Shaping a nanobody against a PASTA domain

A lone arginine stands on a helix at this site, a long, positively charged side chain among prolines and leucines. It belongs to our target, a PASTA domain-containing protein from Micromonospora, of which the sequence here may be a single domain. Our binder is a nanobody. Every structure and every change in binding that follows comes from computation, with nothing measured.

The target: MPVPPLAGLPQATAEGLLTRLGLAYRVVYRPSELPPGTVVGTEPEAGTSVSTDDEVLLIISQADSPTGASPTTPSPTVTSTP

The starting nanobody: QVQLVETGGGLVQAGGSLRLSCAASGSTFGIVFMGWFRQAPGKEREFVATIPDEGDRTYYADSVKGRFTISRDNGKNMVYLQMHSLKPEDTAIYYCAALYYDEDSPDGFYYYWGQGTQVTVSS

Here is the predicted structure of the unmutated complex.
């Protein structure tokens, strides 16, 4: 079945549609001009045929972040390192 | 094969209310969700609210949460957007949209759009 055209929808709407269609998915975040939490696109792209055994990559707009830092403004400082 | 017609737009004072309606006609059995988008002058079209064809899980843009409610009349292929506490920032053309799935089509999914209805909120 083809990947639905989810770009421009909120993350929750896109996830609900993928679940209803029985498509497995994984969420990633990418910097974008779109409002945070808006779907930027998918991999494979919309219209590409996939099976229900395949995983669709759901790409979500992250606020313009040059480093991918955590979303909280004053982060509660936890000193543990990875 | 799907036609969408919006009604209910108009001029309203800030703090006021409007209810938009969208009637879907044609081959509507393939619609998987319906929703509302809007486009303000000089801005890109933005998401407002969606309601799925099955279930009751509605979604809203953050800018309208708590003020707008989307609902559906299952028997009539009608979707409504109830708007309360309107602000001048809500001024836009409001478009009804439907995502349609046709398993017999090579592209599979299609968006259908209405003509749009103008909502103007005066301060």

We number straight along each chain, without an antibody numbering scheme. At the outset, the binder's CDR3 loop lies along the target's proline-rich opening stretch, Met1 to Pro5. CDR1, CDR2 and framework Phe47 meet target Leu9, Pro10 and the helix that carries our arginine, Arg20. All edits are to the binder, and each variant is built on and compared with the best design so far, which we call the reference.

1. We begin in CDR2, changing proline 52 to phenylalanine and glutamate 54 to aspartate. The proline only grazes target Arg20, while the glutamate lies against it and forms a salt bridge. The predicted outcome is essentially unchanged affinity, so the reference stays. Phe52 covers target Thr13, Leu17 and Arg20, and Asp54 keeps the bridge. But the binder's Val32 and Thr50 lose hydrogen bonds, so gains and losses may cancel.

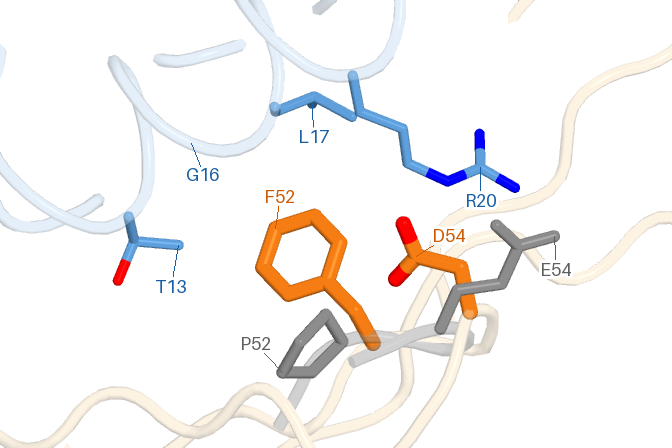
Proline 52 to phenylalanine and glutamate 54 to aspartate, with old side chains gray, new ones orange, and target Thr13, Gly16, Leu17 and Arg20 blue. Dashes in these pictures mark polar contacts in a single prediction; a bond that most other predictions lack is treated as absent in the text.

2. Next come phenylalanine 33 to threonine in CDR1 and tyrosine 111 to arginine in CDR3. Phe33 rests on target Leu9, and Tyr111 lies on target Pro5, hydrogen bonding to its backbone. Against the reference, predicted binding is worse. The variant has no reliable placement on the target. Trading two rings for polar side chains probably suits this greasy patch poorly, though we cannot divide the blame.

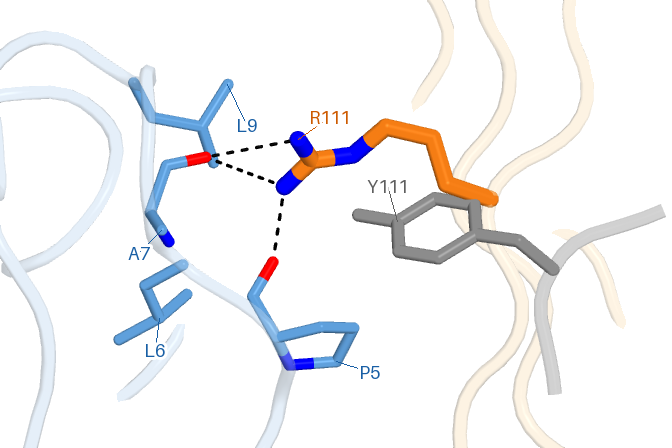
Tyrosine 111 to arginine, beside target Pro5, Leu6, Ala7 and Leu9.

3. Now take phenylalanine 33 to leucine, with phenylalanine 109 to tryptophan in CDR3. The first touches target Leu9; the second spans target Pro2 through Pro5, plus Leu21. With these edits, the modelled hold on the target strengthens, and both enter the reference. Leu33 reaches Thr13 as well as Leu9. Trp109 gives up Val3 but hydrogen bonds to the backbone of Pro2, which phenylalanine, lacking a ring NH, cannot do. Either edit could be responsible.

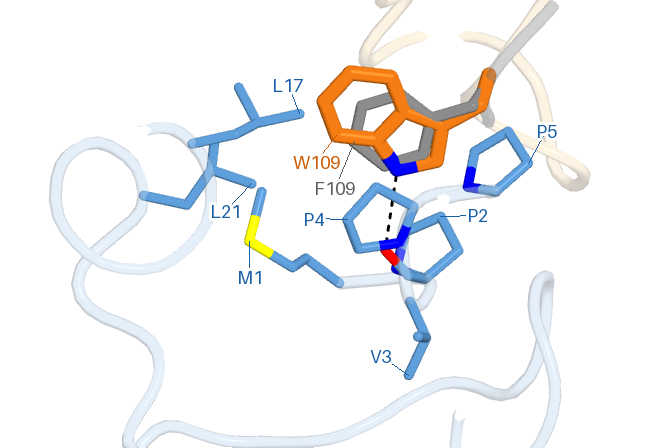
Phenylalanine 109 to tryptophan, among target Met1 to Pro5, Leu17 and Leu21.

4. In CDR3, we change tyrosine 101 to phenylalanine, where the old ring sits against target Met1 and Pro2. As far as predicted binding goes, the edit is neutral, and we keep the tyrosine. Phe101 touches the same residues, which suggests the hydroxyl adds little.

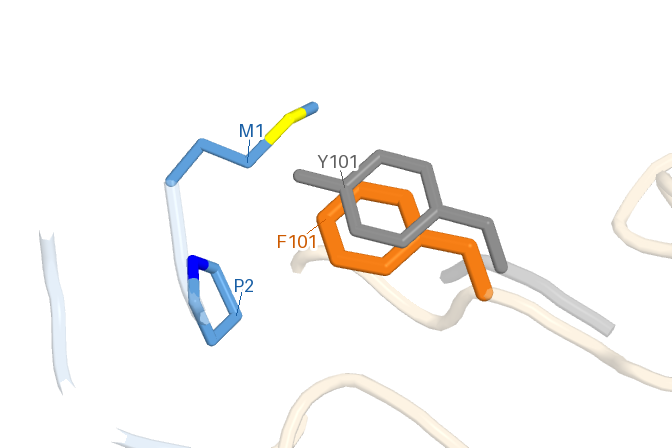
Tyrosine 101 to phenylalanine, next to target Met1 and Pro2.

5. Staying in CDR3, we try leucine 99 to alanine. The leucine presses against target Pro5. The model suggests that this leaves affinity far lower than before, and it finds no convincing pose. A methyl group probably cannot fill the space beside the proline, so a modest-looking contact appears to matter greatly.

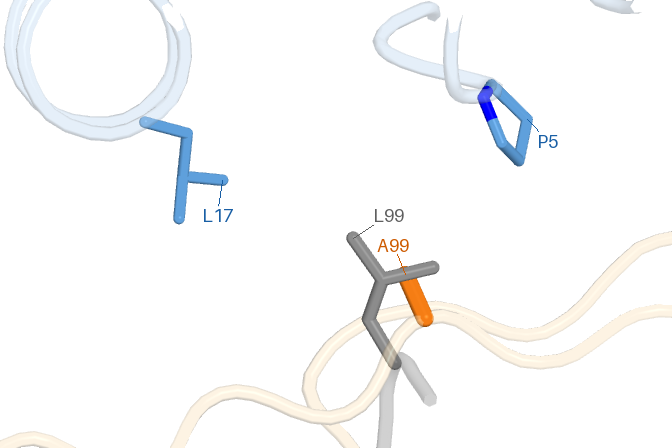
Leucine 99 to alanine, near target Pro5 and Leu17.

6. Here we pair arginine 57 to serine in CDR2 with tyrosine 111 to tryptophan. Arg57 has no steady partner on the target, while Tyr111 has its packing and backbone hydrogen bond at target Pro5. The prediction is a gain of affinity, and this becomes the reference. Trp111 preserves both interactions and extends to target Leu9; Ser57 makes no lasting contact. The broader ring is a plausible cause, although removing a positive charge from the loop facing target Arg20 could also help.

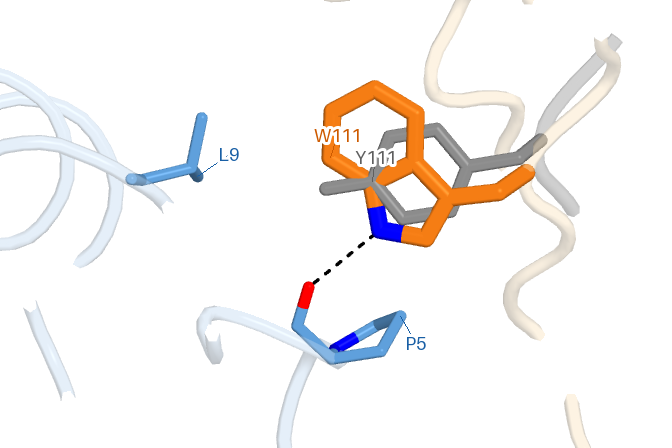
Tyrosine 111 to tryptophan, with target Pro5 and Leu9.

7. We return to the ring against target Met1 and Pro2, changing tyrosine 101 to threonine. Set beside the reference, this variant is predicted to bind less well. Thr101 holds no steady contact, presumably because it is too short to reach where either aromatic ring could.

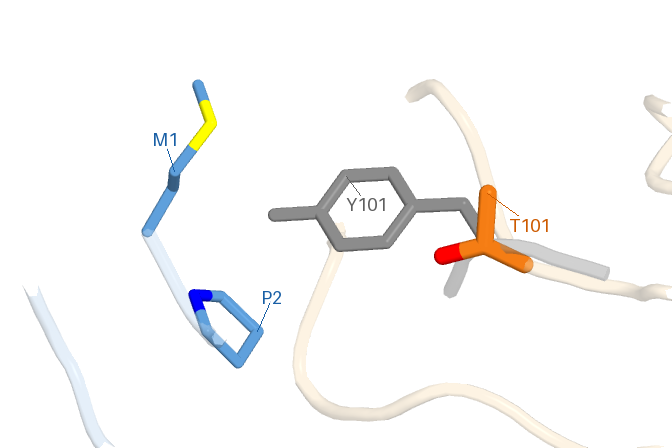
Tyrosine 101 to threonine, beside target Met1 and Pro2.

8. This variant combines tryptophan 109 to leucine and tryptophan 111 to phenylalanine. Both tryptophans lie on target Pro5, and they hydrogen bond to the target backbone at Pro2 and Pro5, respectively. With both replaced, the computed association weakens sharply, and no dependable pose emerges. Each replacement is smaller and lacks a side-chain hydrogen bond donor, so hydrophobic character alone seems insufficient for this pair.

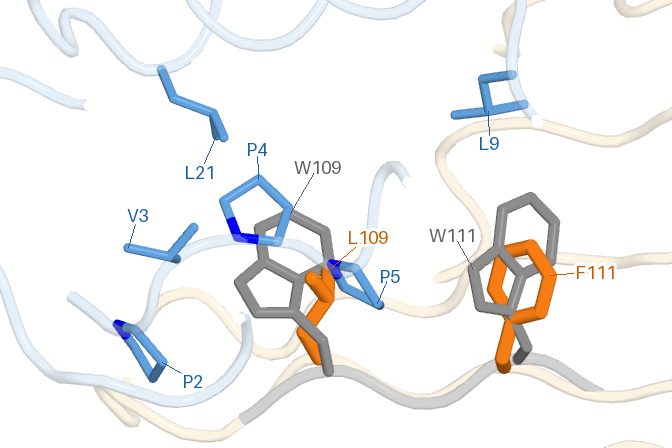
Tryptophan 109 to leucine and tryptophan 111 to phenylalanine, laid onto the earlier design's pose beside target Pro2 to Pro5, Leu9 and Leu21.

9. Now we make leucine 33 to isoleucine and, in CDR2, threonine 50 to valine. Leu33 touches target Leu9 and Thr13, and Thr50 both contacts Thr13 and hydrogen bonds to it. For predicted binding the pair is neutral, and neither is kept. Ile33 matches the leucine's contacts. Val50 cannot make the hydrogen bond but adds packing on target Pro10, which may compensate.

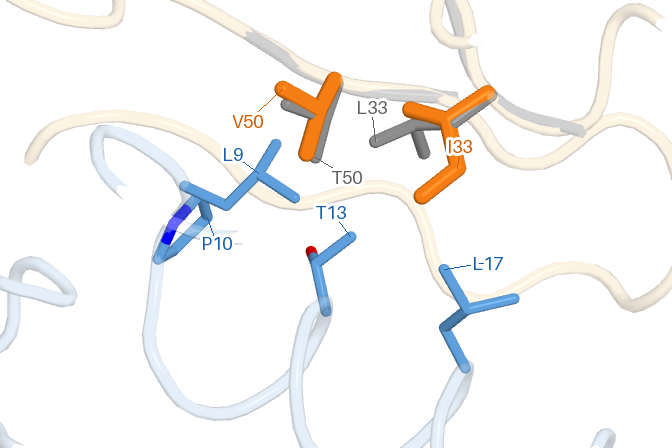
Threonine 50 to valine and leucine 33 to isoleucine, with the old binder laid onto the new pose near target Leu9, Pro10, Thr13 and Leu17.

10. In CDR3, we combine aspartate 107 to tyrosine with tryptophan 109 to phenylalanine. Asp107 just brushes target Pro2, while Trp109 bonds to its backbone and covers the nearby prolines and Leu21. The model puts affinity lower than before. Tyr107 merely skims target Pro2 and Gly47, and Phe109 regains Val3 but lacks the hydrogen bond. That fits a preference for tryptophan at 109, without isolating it.

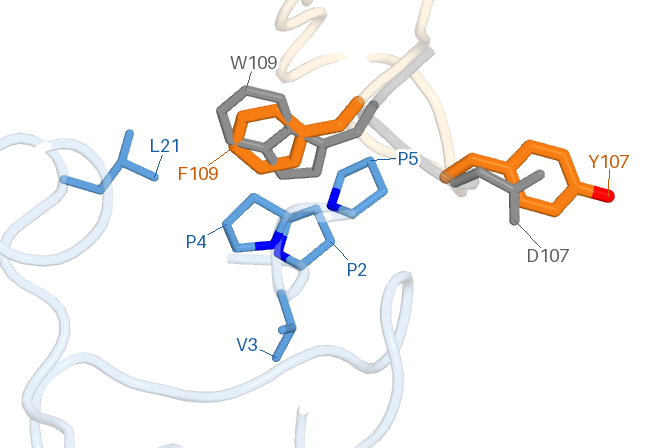
Tryptophan 109 to phenylalanine and aspartate 107 to tyrosine, with target Pro2 to Pro5 and Leu21.

11. The next edits are aspartate 53 to asparagine in CDR2 and leucine 99 to tyrosine. In this reference Asp53 makes only glancing contact with target Arg20, and Leu99 sits on target Pro5. The predicted outcome is a large loss of affinity, with no trustworthy pose. Tyrosine may be too bulky where alanine seemed too small, though the lost negative charge could contribute.

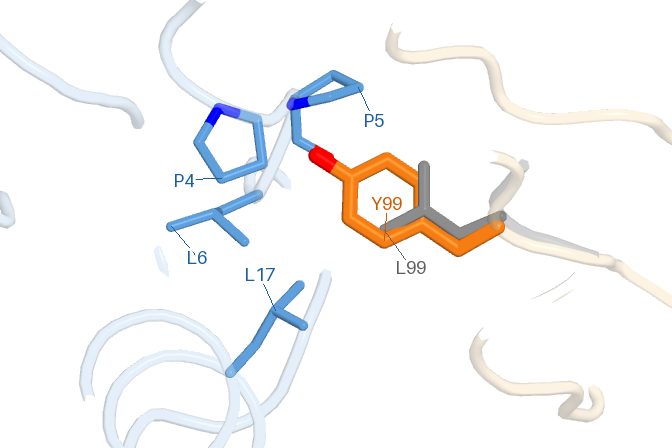
Leucine 99 to tyrosine, laid onto the earlier design's pose near target Pro4, Pro5, Leu6 and Leu17.

12. We try tyrosine 59 to phenylalanine in CDR2, together with tryptophan 109 to valine. Tyr59 lies on target Ala12 and Thr13, and Trp109 on the opening prolines and Leu21. Compared with the reference, modelled binding is far worse. The complex cannot be placed with confidence. Valine has neither tryptophan's reach nor its ring NH, making it the likelier cause, but the edits are not separated.

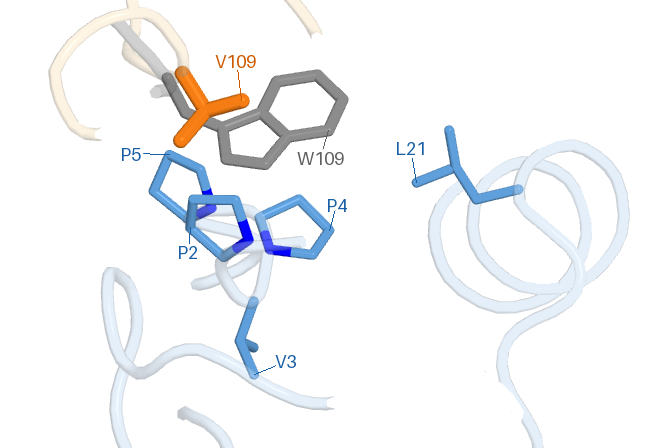
Tryptophan 109 to valine, laid onto the earlier design's pose beside target Pro2 to Pro5 and Leu21.

13. Now a single edit, tyrosine 59 to glutamine, replaces the ring on target Ala12 and Thr13. When we apply it, the predicted grip tightens, giving us a new reference. Gln59 keeps Ala12 and exchanges Thr13 for target Pro10. A slimmer, flexible side chain may fit the start of the helix more comfortably, though the contacts alone do not explain the gain.

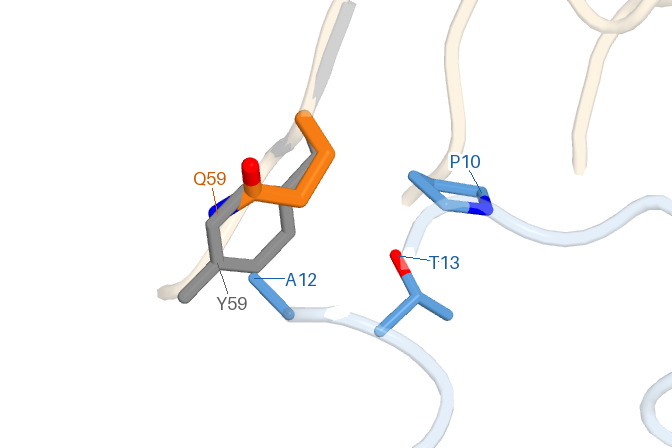
Tyrosine 59 to glutamine, with target Pro10, Ala12 and Thr13.

14. On this background we repeat proline 52 to phenylalanine and glutamate 54 to aspartate. As before, the proline grazes target Arg20 and the glutamate forms a salt bridge with it. In terms of expected binding, the pair is neutral, and the reference stands. Phe52 spreads over target Thr13, Gly16, Leu17 and Arg20. Asp54 keeps the bridge and binder Ser57 gains a hydrogen bond to Arg20, but binder Val32 and Asp53 lose polar links to it. This looks like another even trade.

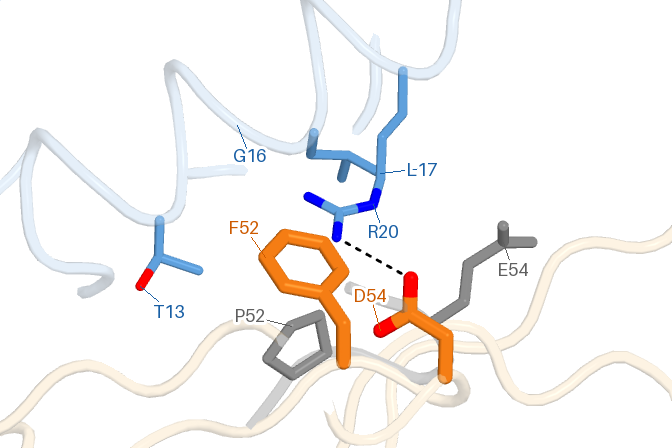
Proline 52 to phenylalanine and glutamate 54 to aspartate, facing target Thr13, Gly16, Leu17 and Arg20.

15. We change tyrosine 101 to isoleucine, again replacing the ring against target Met1 and Pro2. The model suggests that affinity ends up lower. Ile101 finds no steady contact, and binder Val32 and Thr50 also lose interactions. Since isoleucine fares like threonine while phenylalanine is tolerated, this position appears to need the reach and flat face of a ring.

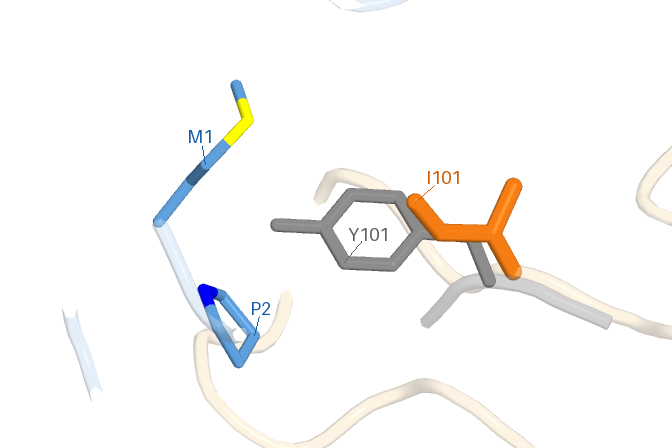
Tyrosine 101 to isoleucine, near target Met1 and Pro2.

16. Here phenylalanine 29 to serine in CDR1 accompanies proline 52 to phenylalanine. Phe29 has no stable target contact, and Pro52 is barely within reach of target Arg20. The prediction is no real change in affinity, so neither edit is adopted. Ser29 also stays clear of the target. Phe52 covers the helix again, but binder Val32, Leu33 and Glu54 each give up an interaction, perhaps offsetting it.

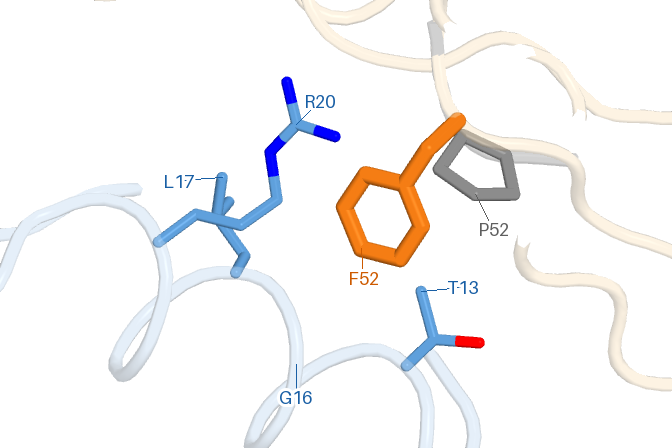
Proline 52 to phenylalanine, alongside target Thr13, Gly16, Leu17 and Arg20.

17. Now proline 52 to phenylalanine comes with serine 105 to leucine in CDR3. The proline skims target Arg20, and the serine has no steady contact. Judged against the reference, predicted binding is better, and both edits are carried forward. Phe52 makes its familiar helix contacts, while binder Val32, Asp53 and Glu54 lose interactions with Arg20. Leu105 has no lasting partner, but binder Asp107 now meets target Gly47. Since Phe52 brings no gain in its other pairings, Leu105 may act indirectly on its loop, though the contacts leave this unsettled.

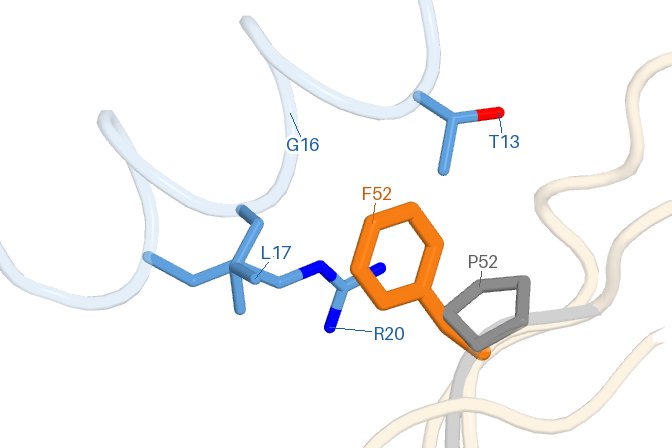
Proline 52 to phenylalanine, with the old binder laid onto the new pose at target Thr13, Gly16, Leu17 and Arg20.

18. We make tryptophan 111 to phenylalanine on its own. The tryptophan covers target Pro5 and Leu9 and hydrogen bonds to the Pro5 backbone. With this edit, contact with the target is expected to weaken. Phe111 still touches both residues, but the hydrogen bond is gone. That points to the donor, which tyrosine also supplies, although ring size may count too.

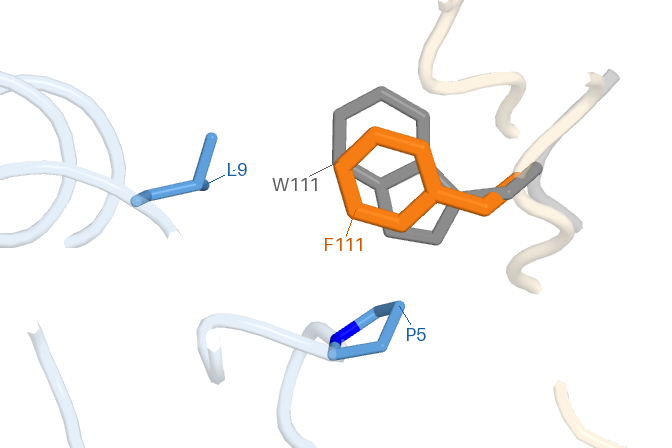
Tryptophan 111 to phenylalanine, beside target Pro5 and Leu9.

19. In CDR2, we try glycine 55 to aspartate. The glycine has no steady contact with the target. For computed binding the edit is neutral, and the glycine stays. Asp55 forms a salt bridge with target Arg20, and binder Ser57 adds a hydrogen bond to it. Such links may barely repay the cost of displacing water from charged groups.

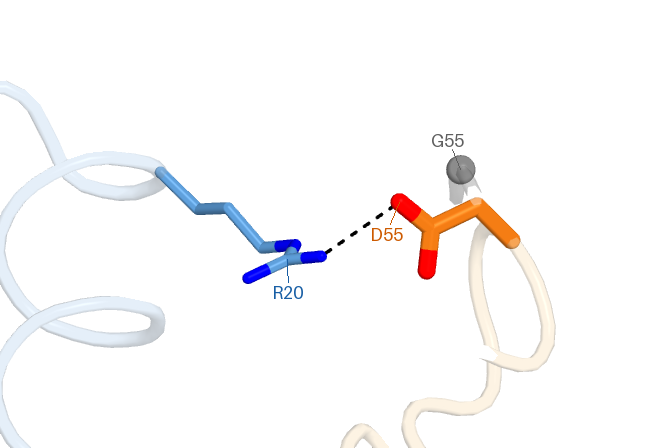
Glycine 55 to aspartate, with target Arg20.

The best design overall is therefore variant 17, carrying Leu33, Phe52, Ser57, Gln59, Leu105, Trp109 and Trp111. It is predicted to bind far better than the start, with moderate confidence in the modelled interface.

Its sequence: QVQLVETGGGLVQAGGSLRLSCAASGSTFGIVLMGWFRQAPGKEREFVATIFDEGDSTQYADSVKGRFTISRDNGKNMVYLQMHSLKPEDTAIYYCAALYYDEDLPDGWYWYWGQGTQVTVSS

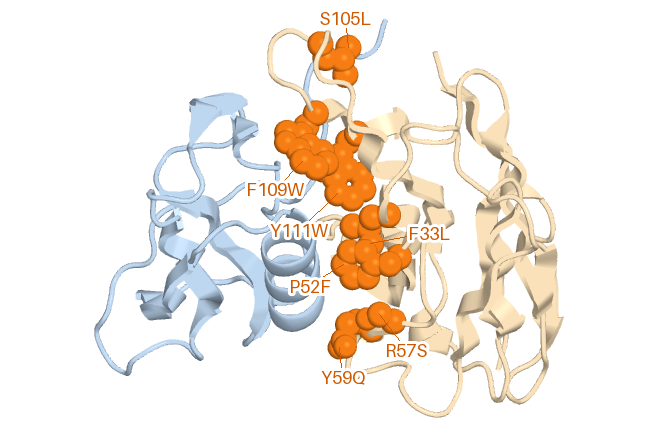
The whole final complex, target pale blue and binder pale orange, with side chains that differ from the start as orange spheres.

So what does this target want? Along its opening prolines, the predictions favor a closely fitted hydrophobic CDR3. That means leucine at binder position 99, tyrosine or phenylalanine at 101, and tryptophans at 109 and 111, whose rings both cover prolines and hydrogen bond to the target backbone.

Around target Leu9, Pro10 and the helix, they favor leucine or isoleucine at binder position 33, threonine or valine at 50, and glutamine over tyrosine at 59. Binder Phe52 lies along the helix, but its predicted benefit appears only alongside Leu105.

The predictions argue against shrinking position 99, removing the ring at 101, or losing the donor at 111. Less directly, they also disfavor tyrosine at 99 and smaller side chains at 109. As for target Arg20, an added salt bridge brings no predicted gain, and the best design has none with it. The conspicuous charge seems to matter less than the fit against the prolines.